Mutations in a minibinder against a cupin family protein

The target is a quercetin dioxygenase-like cupin family protein from Microbacteriaceae.

Target sequence: MIDPAAMSNVADLAQLVTIEPGAKQVQQAFIAAGVRVMVFAFDTGQGLPEHAAPHPVLIQALQGELTVTAADRTVTLVPGGVVHFAPSLPHAVIADSPAKMALFMLTGEAASM

Starting binder sequence: SFFSKKEFKEKVLKILDELLEEYPDLDHYDKEALRSKARNVIKFIKEKTEKNLEKLRNELIDYIKEVRQ

All structures and binding effects here are computed predictions, and experiments might show something different.

Binding is examined for the K37R/F44L variant, and the predicted result is a loss relative to the parent sequence (the best design so far, initially the starting one). In the binder's second helix, Phe44 rests against target Glu20 and Ala23, while Lys37 grazes target Val26 and Gln27. Leucine may cover that loop less well, but the variant has no reliable pose to check.

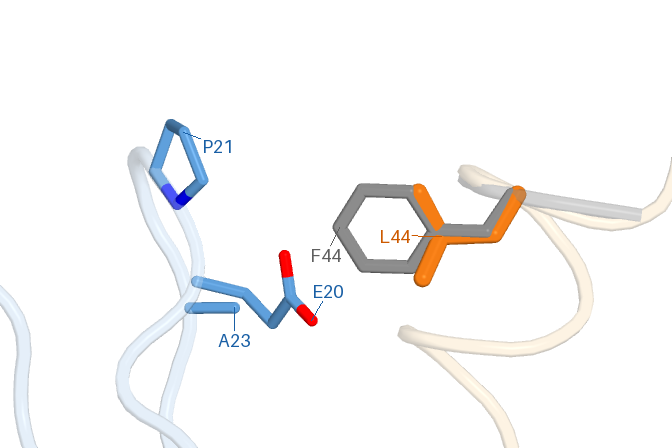
F44L overlaid on the parent's pose near target Glu20, Pro21 and Ala23, with the old side chain gray, the new one orange and target residues blue. The close-ups each come from a single predicted structure, whose polar contacts are dashed; the text follows the consensus of the predictions, so the two can differ.

The K37Q/N40F variant is expected to bind less tightly than the parent sequence. Binder Asn40 hydrogen-bonds to the backbone of target Lys24, which a phenylalanine side chain cannot do. That is a plausible cost, although the variant's placement is uncertain and position 37 also loses its charge.

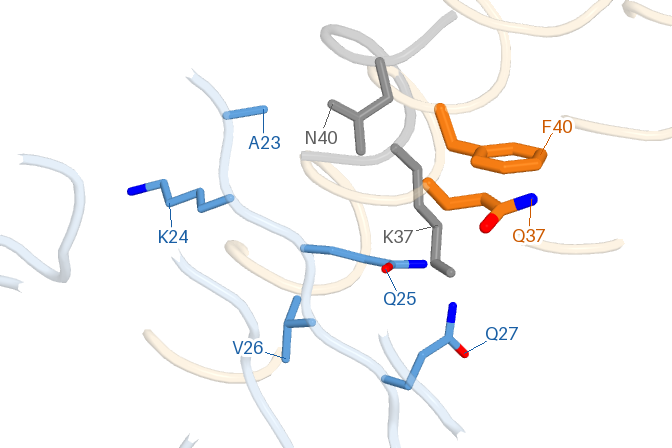
N40F and K37Q beside target Ala23 through Gln27.

The E32T/S36V variant is evaluated, and the computed verdict is beneficial. Binder Ser36 hydrogen-bonds to the backbone of target Lys24, whereas valine lies along target Lys24, Gln25 and Val26. Binder Thr32 gives up glutamate's salt bridge to Lys24 and most of its contact with target Leu48. Broader packing on the strand may outweigh these losses, and binder Arg39 also no longer sits near the like charge of Lys24. Both mutations enter the parent sequence.

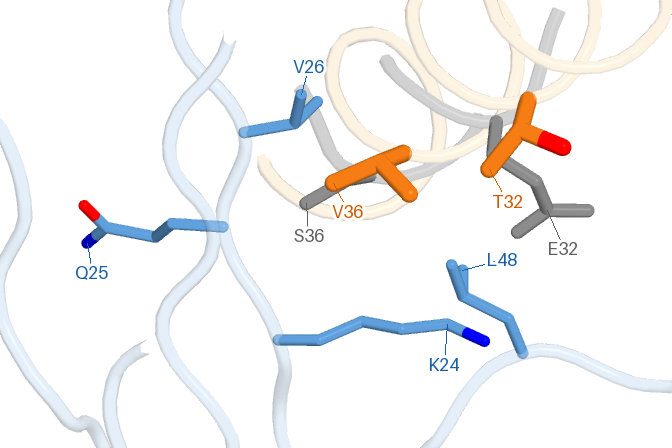
S36V and E32T with target Lys24, Gln25, Val26 and Leu48.

The predicted outcome for V36L/K43V, against the new parent sequence, is a large loss. Leucine may be too long for the space binder Val36 fills against the strand, and valine at 43 cannot keep lysine's hydrogen bond to the backbone of target Gly22. No dependable pose is available to test either idea.

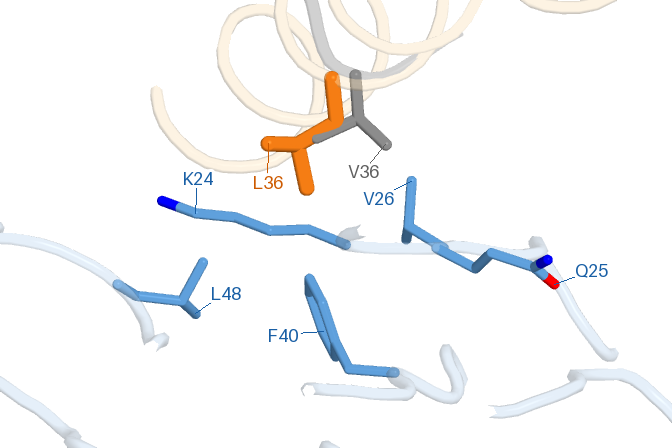
V36L among target Lys24, Gln25, Val26, Phe40 and Leu48.

For the A33V/Y63A variant, modelled binding deteriorates sharply, leaving the pose unresolved. In the parent, binder Ala33 sits against target Val26, and Tyr63, in the third helix, brushes target Gln28, Arg36 and Met38. These modest contacts do not readily explain so large a drop.

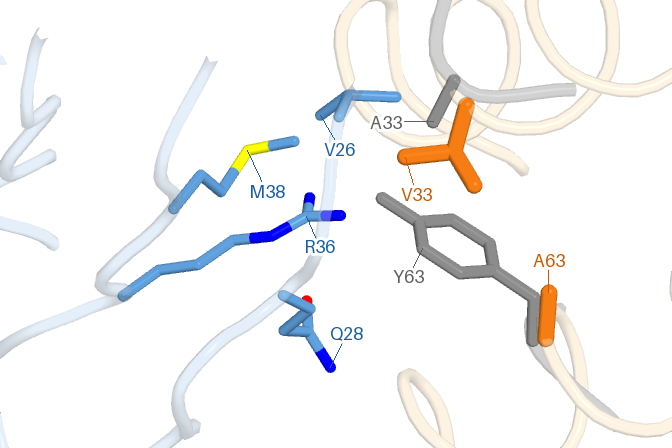
A33V and Y63A with target Val26, Gln28, Arg36 and Met38.

Examining the H28D/V36S variant gives a predicted loss relative to the parent sequence. Binder Asp28 still touches target His51, as histidine does, but binder Ser36 keeps only target Lys24, losing Gln25 and Val26. This supports a role for valine's wider packing, though the new charge at 28 may contribute.

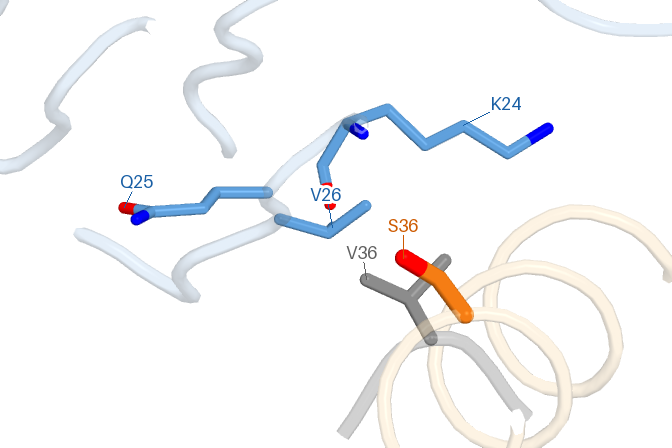
V36S against target Lys24, Gln25 and Val26.

The N40F/Y63T variant is expected to bind far less tightly than the parent sequence. It removes the binder amide that bonds to the backbone of target Lys24, along with the binder's ring at 63. Either could matter, and no trustworthy complex emerges.

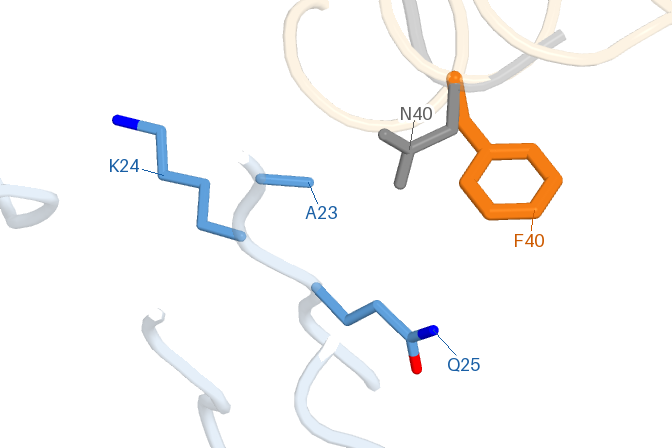
N40F near target Ala23, Lys24 and Gln25.

For the D30A/K37N variant, the computed verdict is detrimental. Binder Asp30 forms a salt bridge with target Arg36, which alanine hardly reaches, while position 37 remains a marginal contact. Binder Tyr63 gains a hydrogen bond to target Gln28, but binder Ala33 loses target Val26. The missing charge pair is a likely cause.

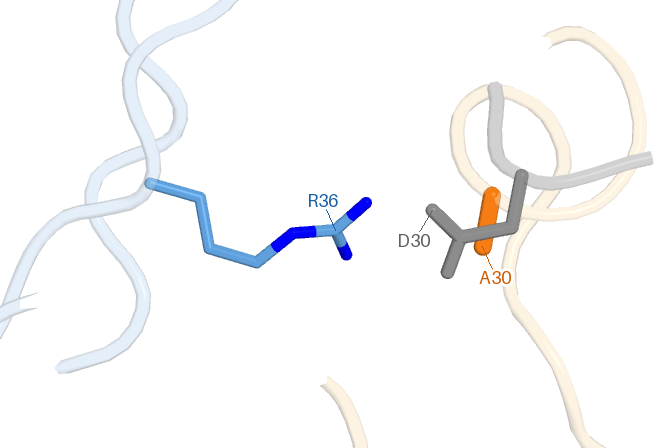
D30A beside target Arg36.

The predicted outcome for Y29N/K43M, compared with the parent sequence, is a heavy loss. Binder Tyr29 nestles among target Met38, His51, Ala53, Leu103 and Met105 and hydrogen-bonds to target His51 and His91. Asparagine is probably too short and polar for this pocket. Methionine at 43 also forfeits the bond to target Gly22, and the variant cannot be placed reliably.

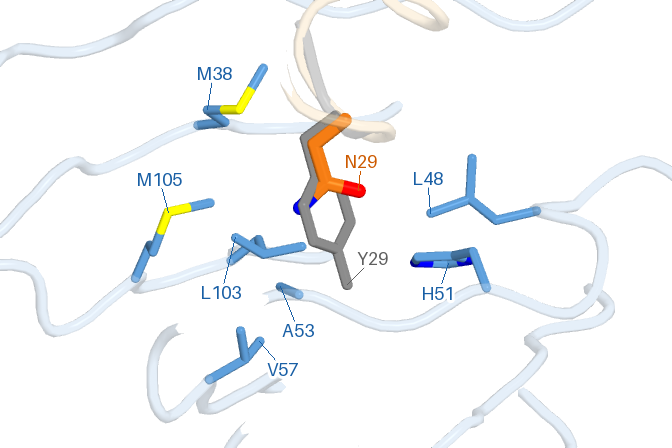
Y29N overlaid on the parent's pose among target Met38, His51, Ala53, Leu103 and Met105.

For the H28S/A33F variant, modelled binding improves greatly. Binder Phe33 keeps alanine's contact with target Val26 and extends to Gln27 and Met38, plausibly burying more nonpolar surface. Binder Ser28 stays against target His51 and adds a hydrogen bond to the backbone of target Ala52. Nearby, binder Tyr29 trades target Met38 for Phe40 and Val57. The mutations share the credit, and both enter the parent sequence.

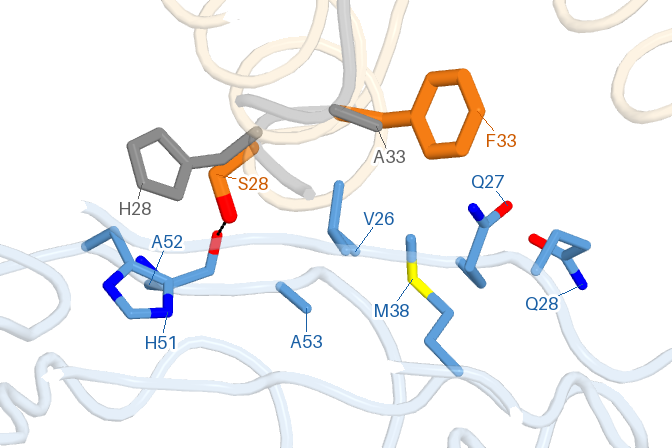
A33F and H28S with target Val26, Gln27, Met38, His51 and Ala52.

Binding is examined for the F44K/Y63E variant, and the prediction is a large loss, with no settled pose. Binder Tyr63 now lies against target Gln28 and hydrogen-bonds to target Arg36. Glutamate could in principle pair with arginine, but it lacks the ring's packing surface. The binder also loses its ring at 44, beside target Glu20 and Ala23, so the cause is ambiguous.

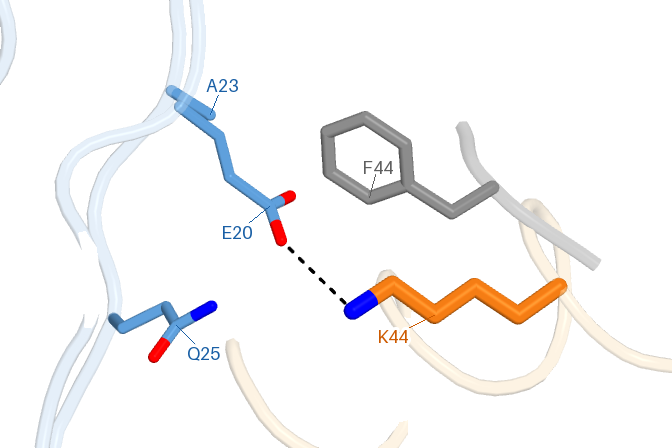
F44K near target Glu20, Ala23 and Gln25.

The D27S/Y63T variant is expected to bind much less tightly than the parent sequence. Asp27, in the binder loop before the second helix, forms a salt bridge with target Arg36 and touches target Pro54. Replacing it together with Tyr63 takes away two partners of that arginine, which may be why no convincing complex forms.

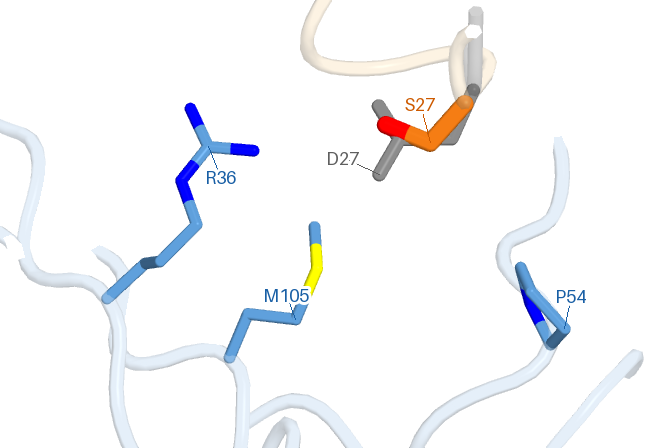
D27S with target Arg36, Pro54 and Met105.

The D27Q/Y29W variant is evaluated, and the computed verdict is strongly detrimental. Glutamine lacks the charge that pairs with target Arg36. Tryptophan is bulkier than binder Tyr29 and has no hydroxyl to offer the target's histidines. With the pose uncertain, both explanations remain inferences.

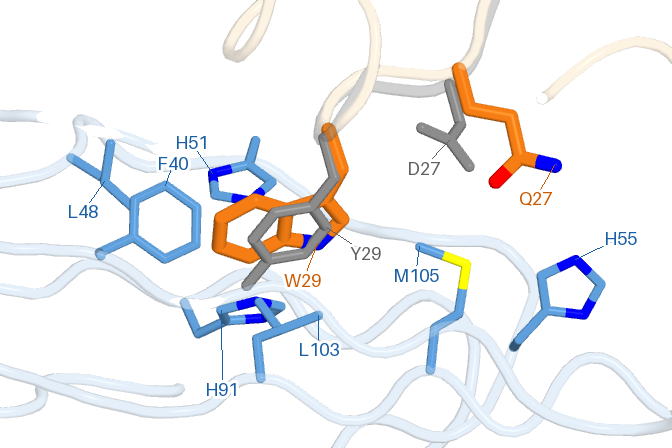
Y29W and D27Q with target Phe40, Leu48, His51, His55, His91, Leu103 and Met105.

The predicted outcome for D27L/K46E, against the parent sequence, is a large loss. Binder Lys46, in a loop, has no lasting target contact, so suspicion falls on removing the salt bridge from binder Asp27 to target Arg36. The variant has no reliable pose, however, and the charge reversal at 46 could act indirectly.

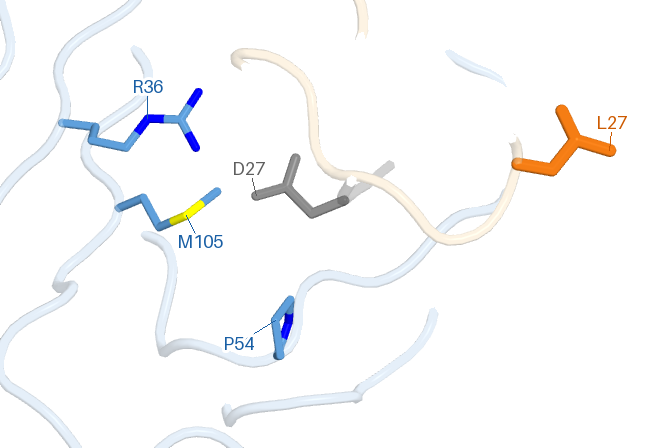
D27L overlaid on the parent's pose near target Arg36, Pro54 and Met105.

For the S28L/D30L variant, modelled binding deteriorates severely. Binder Leu28 reaches target Pro49 but loses serine's bond to the backbone of target Ala52, and binder Leu30 only skims target Arg36 where aspartate forms a salt bridge. As with D30A, a nonpolar residue seems a poor substitute for that charge.

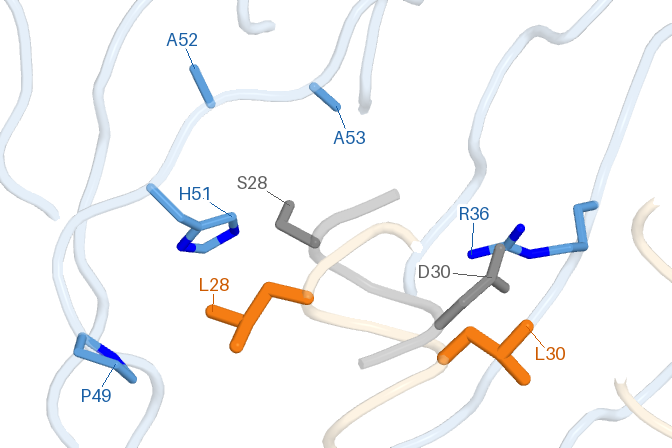
S28L and D30L with target Arg36, Pro49, His51, Ala52 and Ala53.

Examining the S28F/F44K variant gives a predicted gain over the parent sequence. Binder Phe28 gives up the bond to target Ala52 but spreads across target Leu48, Pro49 and His51, a surface that plausibly suits a flat ring. Binder Lys44 replaces packing with a salt bridge to target Glu20, and binder Asn40 gains a hydrogen bond to target Gln25. Both mutations are kept, though neither is tested alone. The earlier F44K/Y63E loss now looks more attributable to Y63E.

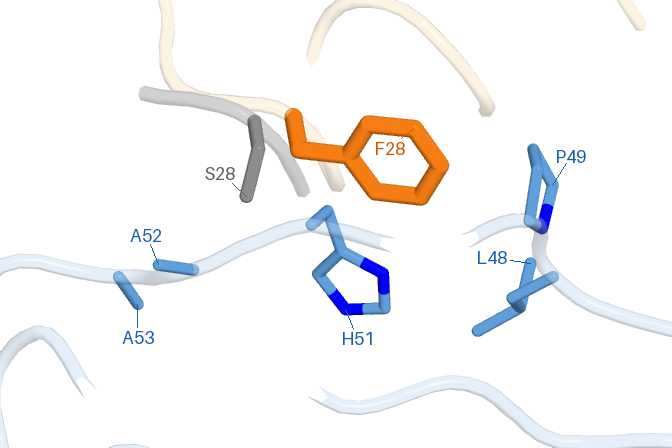
S28F with target Leu48, Pro49, His51, Ala52 and Ala53.

The best design carries H28F/E32T/A33F/S36V/F44K. Its interface is modelled with confidence, and it is predicted to bind far better than the starting design.

Final binder sequence: SFFSKKEFKEKVLKILDELLEEYPDLDFYDKTFLRVKARNVIKKIKEKTEKNLEKLRNELIDYIKEVRQ

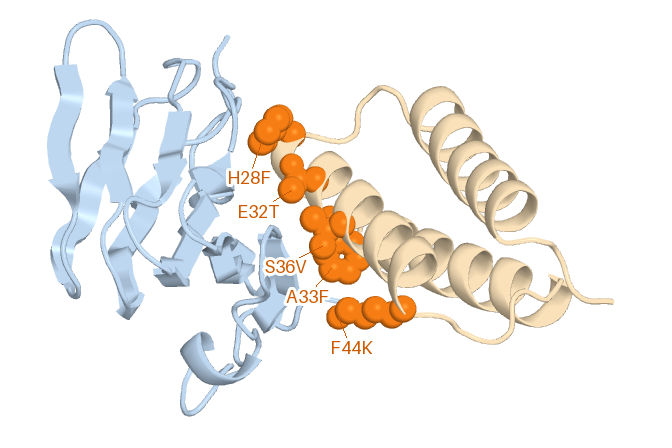
The whole final complex, with the target pale blue, the binder pale orange and side chains that differ from the start as orange spheres.

The predictions favor a binder whose second helix sets Tyr29 into the pocket lined by target Met38, Leu103 and Met105, with hydrogen bonds to target His51 and His91. They also favor surrounding target Arg36 with binder Asp27, Asp30 and Tyr63. Around this core, the preferred binder has aromatic rings at 28, over target Leu48, Pro49 and His51, and at 33, over target Val26 and Met38, plus a compact valine at 36 along target Lys24 to Val26. Polar side chains suit the rest: binder Lys37 and Asn40 hydrogen-bond to the target strand from Gln25 to Gln27, and binder Lys44 pairs with target Glu20.

The predictions disfavor neutralizing binder Asp27 or Asp30, replacing Tyr29 or Tyr63, or placing serine or leucine at 36 or phenylalanine at 40. Because every mutation comes with a partner, these preferences are inferences, best supported where several variants agree.